Shaping a nanobody against a DUF3630 family protein

The target is a DUF3630 family protein from a Chitinophagaceae bacterium, possibly just one domain of it.

Target sequence: MSVTLRTNLGSTEAVLSDDGTLNLFYQIADIVSRDLKVRFLQKEDDVDSVNWIFRYKGQNFTLHYSIYNGISILPAASKDAERNNKVLTEMAIVVGSRLDNGTAVRKRA

Starting nanobody: QVQLQESGGGLVQAGGSLRLSCAASGSIRSIDKAGWYRQAPGKQREFVAISAGSVQVYAGSVKGRFTISRDNAKNTVYLQMNSLEPEDTAVYYCNVEDEVGSYWGQGTQVTVSA

This is the structural model for those sequences.
């Protein structure tokens, strides 16, 4: 799978899916919790978006879903792009590898 | 000892294409992660693309224009660069990691003229 690290005004995010579903968001949230060994500290579920906050390697991140933006991970702090890029890349590889290895909620024959 | 050799850089007009290659030789084992980074004059080295297993991660500035790929039988990593822009001008570095170490190439110059 392909992931994009997008930077706007010094803030970086890892776009995990441009057109993901809420079910895919929950699968990714399970992967984040289990494989990164984190807990979600705050869960904000709104009409058109979902924002779940976790802490990883000393830093806060949001796992984000919306019907317009898809699924992404973004840092709470906006001003450390190089460090954020390295950590976001690591998380993206873990999540992507698990989805490609068939942990996704997809029927197989 | 592991050696990386980049090739395929050069001078190209805006809108053009280049394909970079990075061949790993020596005592290299199965490649876990491979990537391309770049450094323009006066700037910090920046991430361009990484391939790890079946996952590719791209910088947003190159998404849709650059494609990373690997030929594991040849221990070679590629970066296909399309729709090149002057801002893509930089020295491009290959990085390869196996289970033992992380290795870097010497870099190849890419220059995109307007």
């Amino acid at each position: 799978m392909s992931v994009t690290l997008r930077t706007n005004l010094g803030s970086t995010e890892a776009v995990l899916s441009d057109d993901g579903t809420l079910n895919l968001f929950y699968q990714i949230a399970d992967i984040v919790s289990r494989d990164l060994k984190v807990r979600f500290l705050q869960k904000e579920d709104d009409v058109d978006s979902v924002n779940w906050i976790f802490r990883y390697k000393g830093q806060n991140f949001t796992l984000h879903y919306s019907i317009y933006n898809g699924i992404s991970i973004l840092p709470a702090a906006s001003k450390d792009a190089e460090r954020n890029n390295k950590v976001l890349t690591e998380m993206a590889i873990v999540v992507g590898s698990r989805l490609d290895n068939g942990t996704a909620v997809r029927k197989r024959a | 000892q592991v050696q990386l050799q980049e090739s395929g850089g050069g001078l190209v007009q805006a809108g053009g294409s280049l394909r970079l290659s990075c061949a790993a030789s020596g005592s290299i084992r199965s490649i876990d992660k491979a990537g391309w980074y770049r450094q323009a004059p006066g700037k910090q080295r920046e991430f361009v693309a990484i391939s790890a297993g079946s996952v590719q991660v791209y910088a947003g500035s190159v998404k849709g224009r650059f494609t990373i790929s690997r030929d594991n039988a040849k221990n070679t990593v590629y970066l296909q660069m399309n729709s090149l822009e002057p801002e893509d001008t930089a020295v491009y570095y290959c990085n390869v990691e196996d289970e033992v170490g992380s290795y870097w190439g010497q870099g190849t110059q890419v220059t995109v003229s307007a």

The site comprises the target's first strand (M1 to R6), a helix face (T89 to D100) and the loop residue D18. All structures and changes in binding here come from computation, not experiment. Numbering runs sequentially along each chain, not by an antibody scheme. Replacements are always in the binder, and each mutant is compared with the parent, the best design so far.

The first mutant has K to M at position 33, I to Y at 50, V to I at 57 and A to S at 59. V57 rests on target V3, L5 and T89, while the others only graze the target. What is the net effect on binding?

Prediction: A net loss. Y50 settles on target T89 and I93, I57 also reaches I93, and M33 makes no lasting contact. The added packing does not explain the decline.

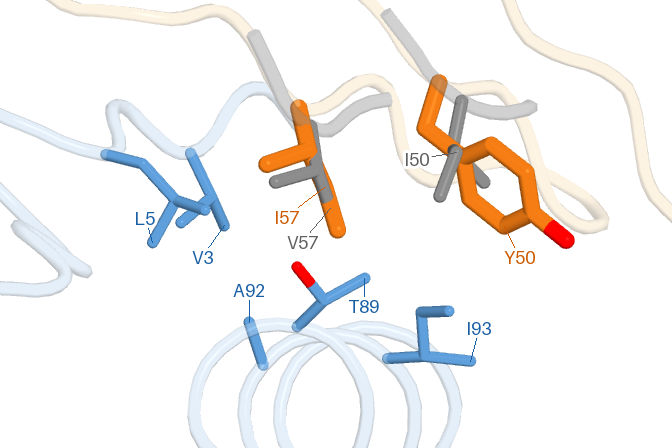
V to I at 57 and I to Y at 50, old side chains gray and new orange, with target V3, L5, T89 and I93 in blue. In every panel, a dashed line is a polar contact in that particular model; some don't hold up in repeat predictions, and the text doesn't count them.

Binder A52 lies on target I93 and V55 on G96 and S97, while Q56 and Y58 pair with the target strand through their backbones. After A to Y at position 52, V to F at 55, Q to F at 56 and Y to K at 58, is binding more or less avid?

Prediction: Far less avid, it seems. No reliable pose emerges. Aromatic rings may be too bulky so close to the helix.

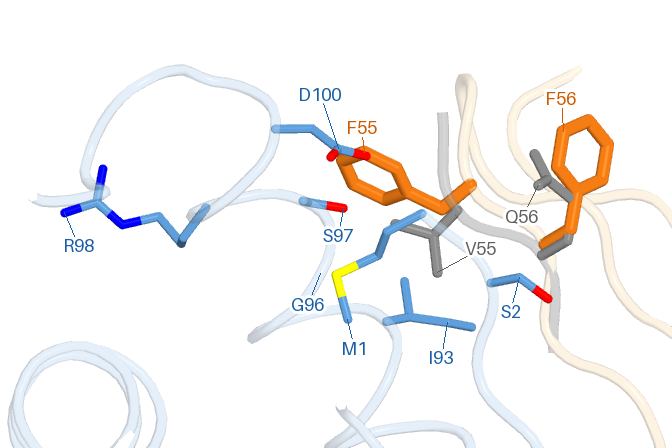
V to F at 55 and Q to F at 56, laid onto the parent's pose, near target M1, G96 and S97.

Binder S54 hydrogen-bonds to target D100 and the M1 backbone, and A59 skims T4 and L5. What verdict describes S to R at position 54 with A to Y at 59?

Prediction: Decline. R54 trades the hydrogen bond to D100 for a salt bridge, and Y59 meets target T7. An exposed charge pair may be worth less than a short, well-placed hydroxyl.

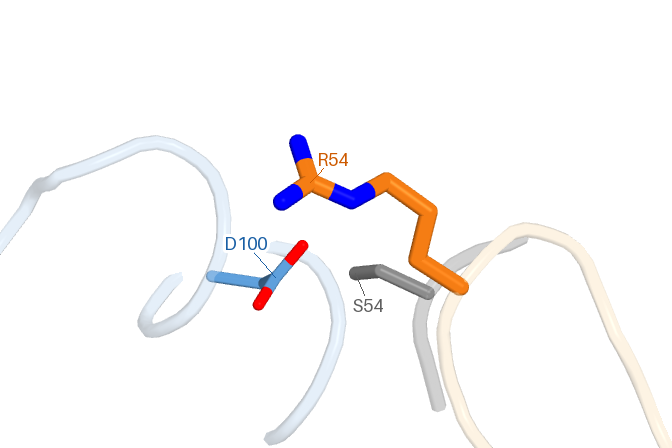
S to R at 54, with target D100.

Binder K33 brushes target I93, and V57 sits against V3, L5 and T89. What is the net effect of K to G at position 33 with V to F at 57?

Prediction: A large net loss, with no dependable pose. The ring may crowd the space between strand and helix, and glycine may loosen CDR1.

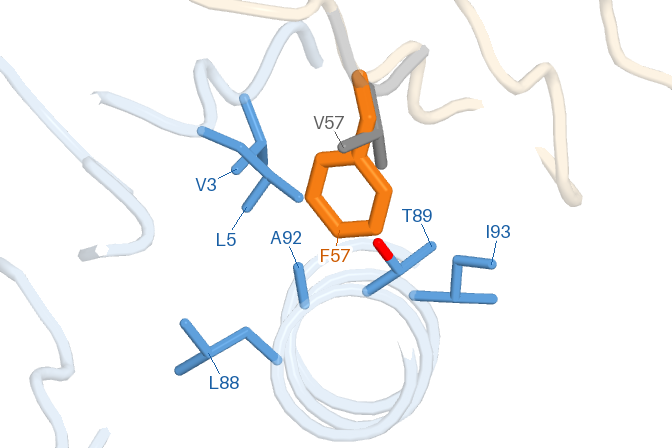
V to F at 57, laid onto the parent's pose, among target V3, L5, T89 and I93.

Binder S54, V55, Q56 and Y58 contact the target's strand and helix. After S to I at position 54, V to L at 55, Q to D at 56 and Y to G at 58, does avidity rise or fall?

Prediction: It falls steeply, it seems, and the docking becomes uncertain. Isoleucine has no hydroxyl for target D100, and glycine tends to weaken strands, so either could contribute.

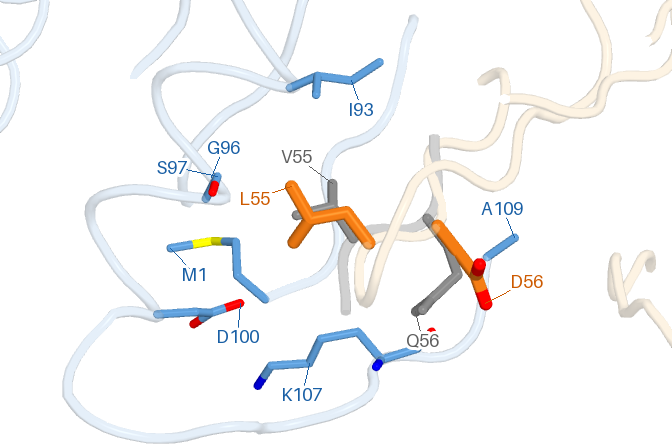
V to L at 55 and Q to D at 56, near target M1, G96, S97 and D100.

The next mutant has S to T at position 54, Q to E at 56, V to D at 100 and G to N at 101. The first two sites hold target D100 and the strand, while the CDR3 pair has no steady contact. What is the consequence for binding?

Prediction: None. T54 keeps the bond to target D100, and E56 keeps the backbone pairing, so these conservative changes appear tolerated. The parent stays.

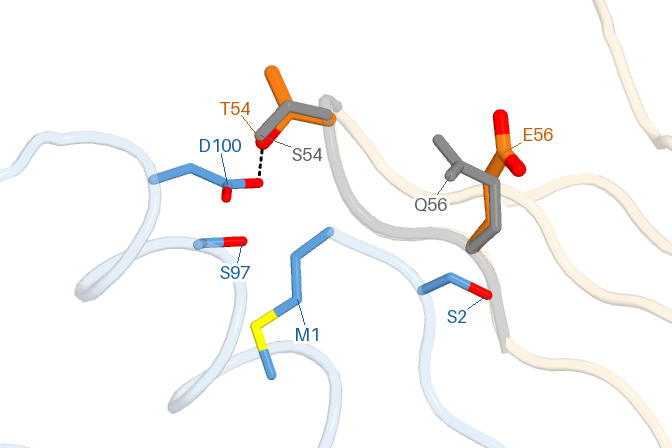
S to T at 54 and Q to E at 56, with target M1, S2, S97 and D100.

Binder V55, Q56, V57 and A59 run alongside the target strand, with both valines touching the helix. What is the net effect of V to L at positions 55 and 57, Q to I at 56 and A to L at 59?

Prediction: A heavy net loss, without a convincing pose. Extra hydrophobic surface is evidently not enough; leucine branches farther out than valine and may fit poorly.

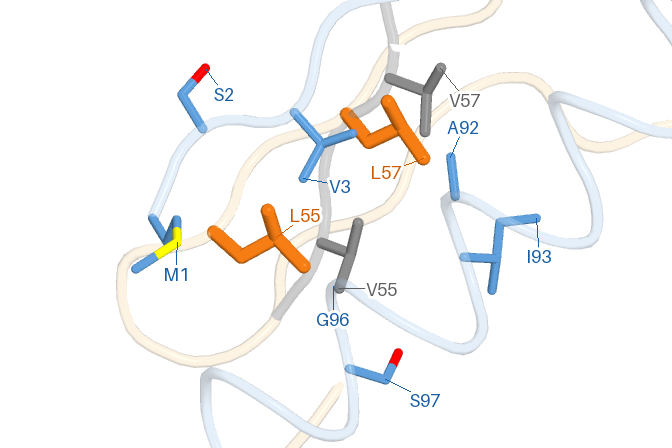
V to L at 55 and 57, near target V3, I93, G96 and S97.

Binder S54 bonds to target D100, and the Y58 backbone to V3 and L5. After S to Y at position 54 and Y to F at 58, is the target bound more or less avidly?

Prediction: Much less avidly, it seems. The backbone bonds survive, but Y54 loses touch with D100. That loss is a plausible cause, though position 58 also gives up a hydroxyl.

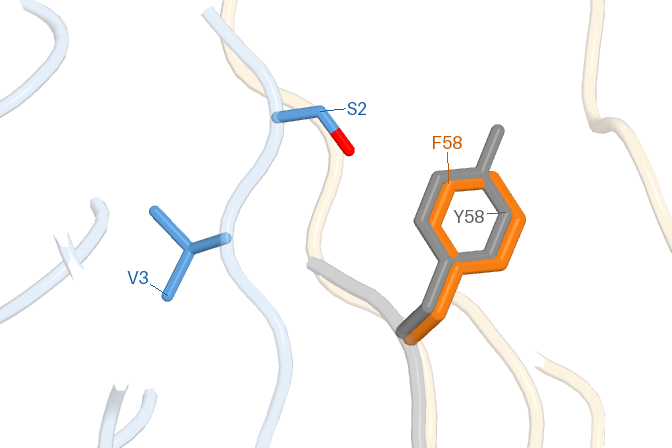
Y to F at 58, beside target S2 and V3.

Binder S54 and Y58 bond to the target strand, while V55 and V57 lean on the helix. Which word sums up S to P at position 54, V to P at 55, V to Y at 57 and Y to W at 58?

Prediction: Decline, and a severe one. The model cannot place the binder with confidence. Consecutive prolines probably distort the segment that pairs with the strand.

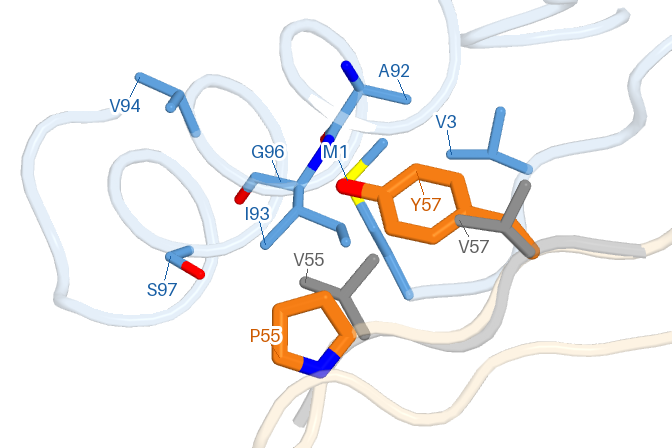
V to Y at 57 and V to P at 55, laid onto the parent's pose, near target V3, I93 and G96.

Binder V55 covers target G96 and S97, and positions 57 to 59 follow the strand. What is the net effect of V to E at position 55, V to I at 57, Y to R at 58 and A to L at 59?

Prediction: A large net loss, with no settled pose. Burying a glutamate against the helix would be costly, though the other replacements may share the blame.

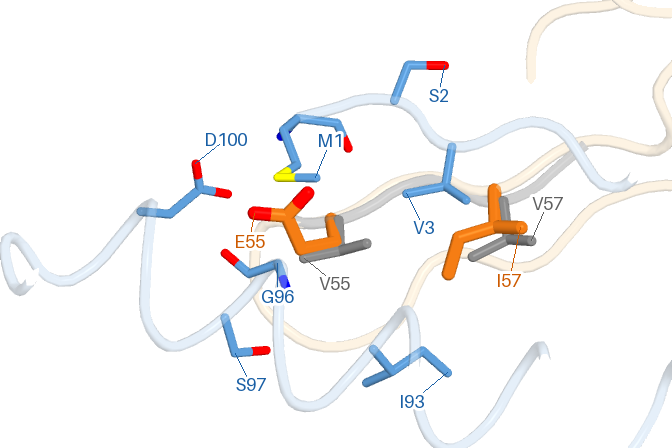
V to I at 57 and V to E at 55, laid onto the parent's pose, near target V3, I93, G96 and S97.

Binder A52, S54 and V55 touch the helix, and Y58 the strand. After A to Y at position 52, S to R at 54, V to A at 55 and Y to R at 58, is binding more or less avid?

Prediction: Far less avid, apparently. No trustworthy pose is found. Tyrosine may collide with target I93, while alanine would leave G96 less covered.

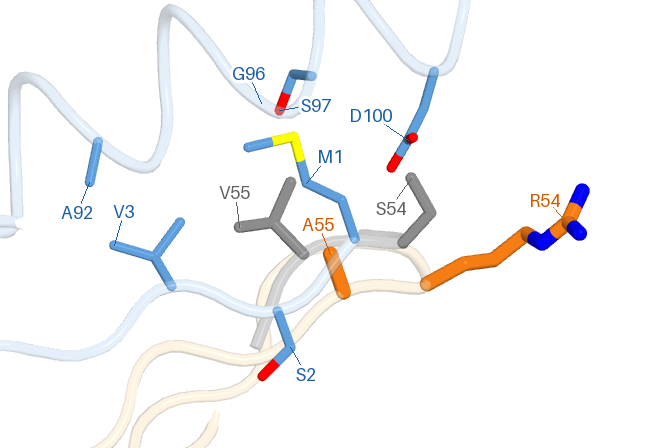
V to A at 55 and S to R at 54, laid onto the parent's pose, near target G96, S97 and D100.

Binder S54 bonds to target D100, and V57 contacts V3, L5 and T89. What verdict fits S to T at position 54 with V to I at 57?

Prediction: Improvement. T54 retains serine's bonds, and I57 extends to target I93. Each adds one carbon while keeping its chemistry, probably snugging the fit. Both appeared earlier in mutants that did not advance, so their company seems to matter. This mutant becomes the parent.

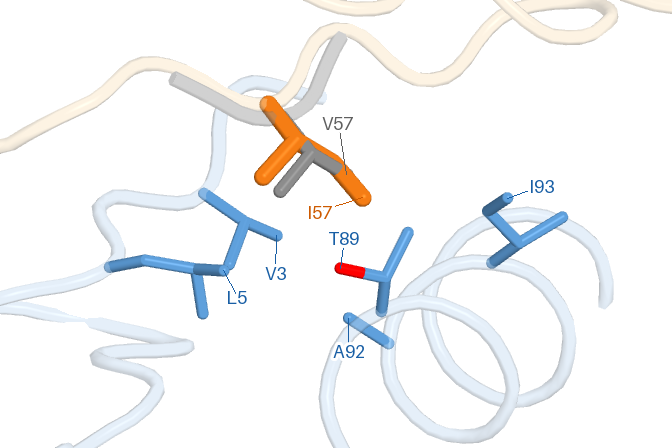
V to I at 57, among target V3, L5, T89 and I93.

Binder Y58 pairs with target V3 and L5, while A34, G53 and G101 have no steady contact. What is the net effect of A to M at position 34, G to L at 53, Y to H at 58 and G to N at 101?

Prediction: A net gain. L53 lies on target I93 and S97, and H58 preserves the pairing. Binder K33 and V55 now press on I93, and I50 on T89. Fuller coverage of the helix is the likely benefit, though no single replacement can be credited. All are carried forward.

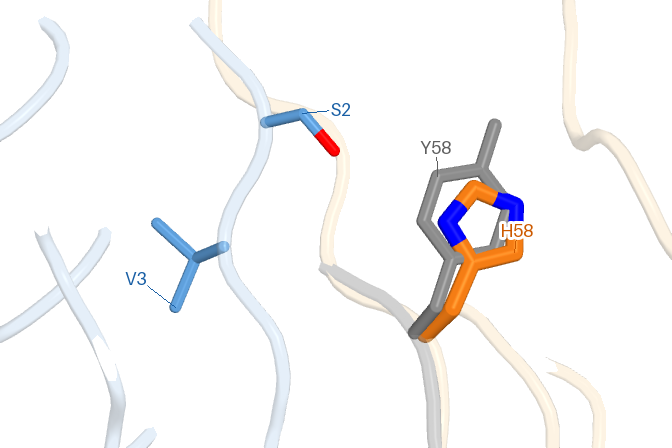
Y to H at 58, beside target S2 and V3.

In this parent, I57 touches target V3 and T89, and H58 pairs with the strand. After I to F at position 57 and H to T at 58, does avidity rise or fall?

Prediction: It seems to fall sharply. F57 adds target L5, A92 and I93, but binder K33, I50 and L53 lose helix contacts. The ring may prop its neighbors away.

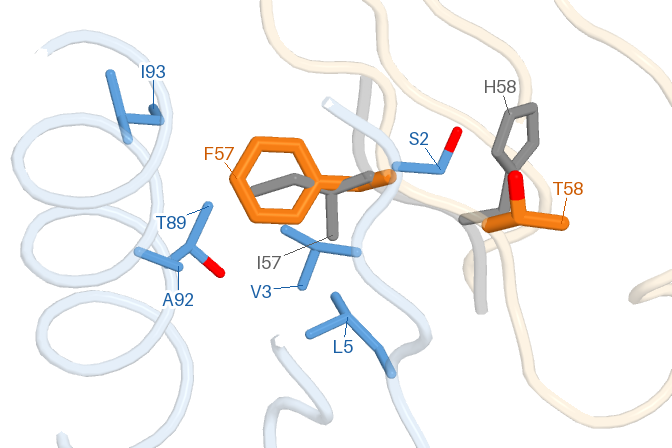
I to F at 57 and H to T at 58, with target V3, L5, T89, A92 and I93.

Binder L53 and V55 share target I93 and S97, and V55 also covers G96. What follows L to I at position 53 with V to L at 55?

Prediction: Decline, a steep one, leaving no credible pose. Both sites stay hydrophobic, which suggests that side-chain shape matters here.

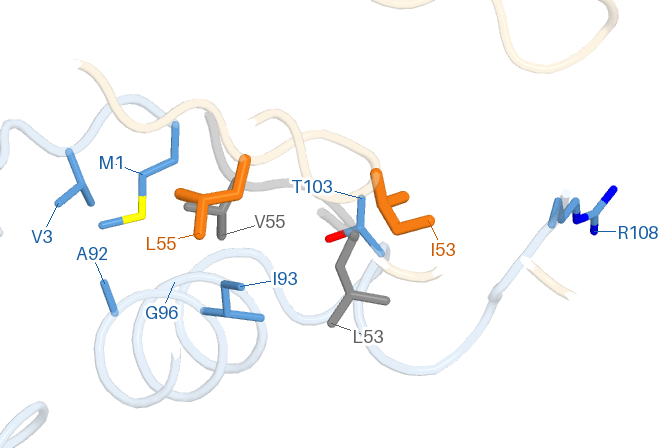
V to L at 55 and L to I at 53, near target A92, I93 and G96.

Neither binder I31 in CDR1 nor D98 in CDR3 touches the target steadily. What is the net effect of I to F at position 31 with D to T at 98?

Prediction: A net gain, and this mutant is the new parent. Neither new residue makes a lasting contact, so the interface offers no explanation; an effect on loop shape is possible.

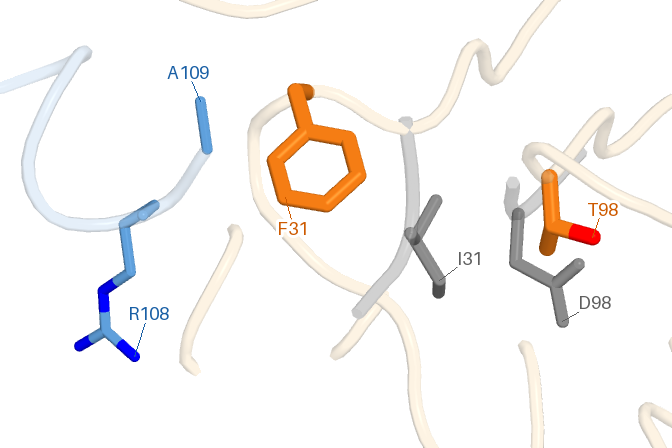
I to F at 31 and D to T at 98, the old binder laid onto the new pose, with target R108 and A109.

Binder F31 has no steady contact, and the Q56 backbone bonds to target M1 and V3. After F to S at position 31 and Q to P at 56, is binding more or less avid?

Prediction: Much less avid, it seems. P56 rests on target M1 and S2, but both it and T54 lose their backbone bonds to M1. Proline lacks an amide hydrogen, which probably frays the pairing.

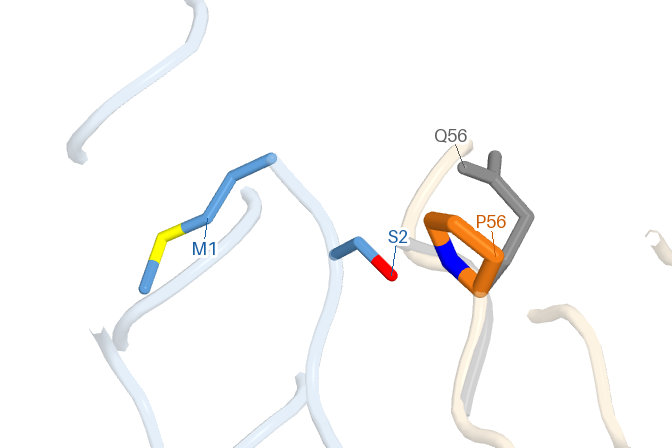
Q to P at 56, with target M1 and S2.

Binder A52 touches target I93, L53 touches S97, I57 touches V3 and T89, and F31 has no regular partner. Which word describes F to W at position 31, A to V at 52, L to V at 53 and I to H at 57?

Prediction: Decline, by a wide margin, with the pose unresolved. Polar histidine may suit its hydrophobic surroundings poorly, and valine may crowd I93.

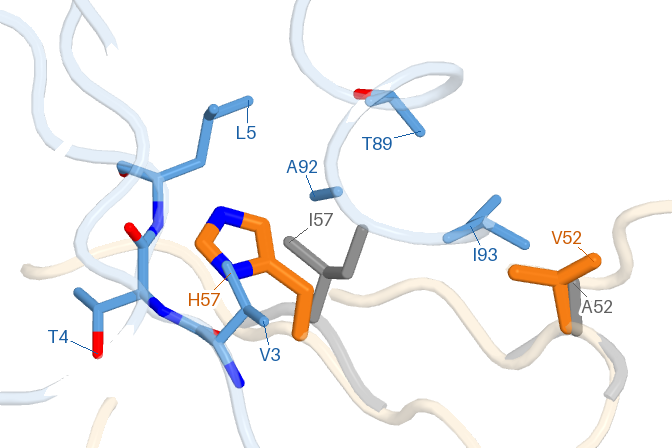
I to H at 57 and A to V at 52, laid onto the parent's pose, near target V3, L5, T89 and I93.

Binder I50 meets target T89, T54 bonds to D100, A59 skims the strand and S30 has no steady contact. What is the net effect of S to R at position 30, I to V at 50, T to R at 54 and A to R at 59?

Prediction: A large net loss. R54 forms a salt bridge with target D100 and a hydrogen bond to target N101, but V50 recedes from T89, and L53 and V55 leave S97. The polar gains apparently fail to repay the lost packing.

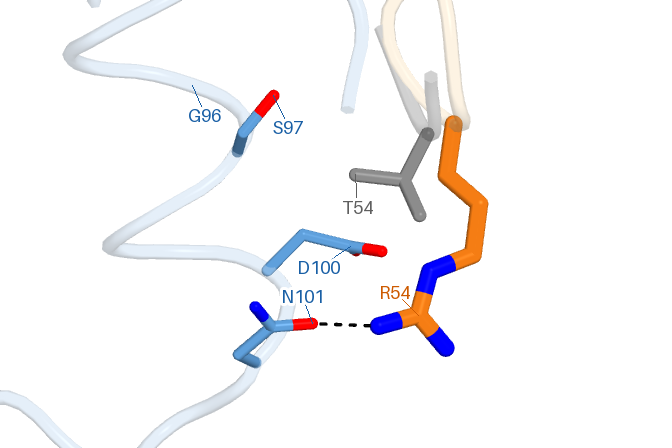
T to R at 54, with target G96, S97, D100 and N101.

The best design overall carries F31, M34, L53, T54, I57, H58, T98 and N101. It is predicted to bind far better than the start, with a confidently modelled interface.

Final sequence: QVQLQESGGGLVQAGGSLRLSCAASGSIRSFDKMGWYRQAPGKQREFVAISALTVQIHAGSVKGRFTISRDNAKNTVYLQMNSLEPEDTAVYYCNVETEVNSYWGQGTQVTVSA

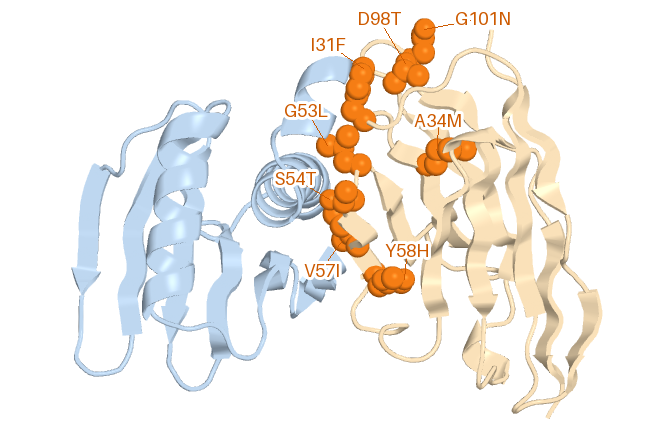
The final complex, target pale blue and binder pale orange, with side chains that differ from the start as orange spheres.

What does this target want? The predictions favor an unbroken backbone pairing of binder positions 54, 56, 58 and 60 with target M1, V3 and L5. In the framework, F47 rests on target L5, and K63 forms a salt bridge with D18.

Against the helix they favor closely fitted aliphatic side chains: isoleucine at 50 on target T89, alanine at 52 on I93, leucine at 53 on S97, valine at 55 over G96, and isoleucine at 57 between V3 and T89. Position 54 does best with a small hydroxyl side chain for target D100, and histidine serves at 58.

They disfavor proline in the pairing segment, rings at 57, large residues at 54, and any tested departure from A52, V55 or A59. Since replacements always came in groups, these preferences remain inferences.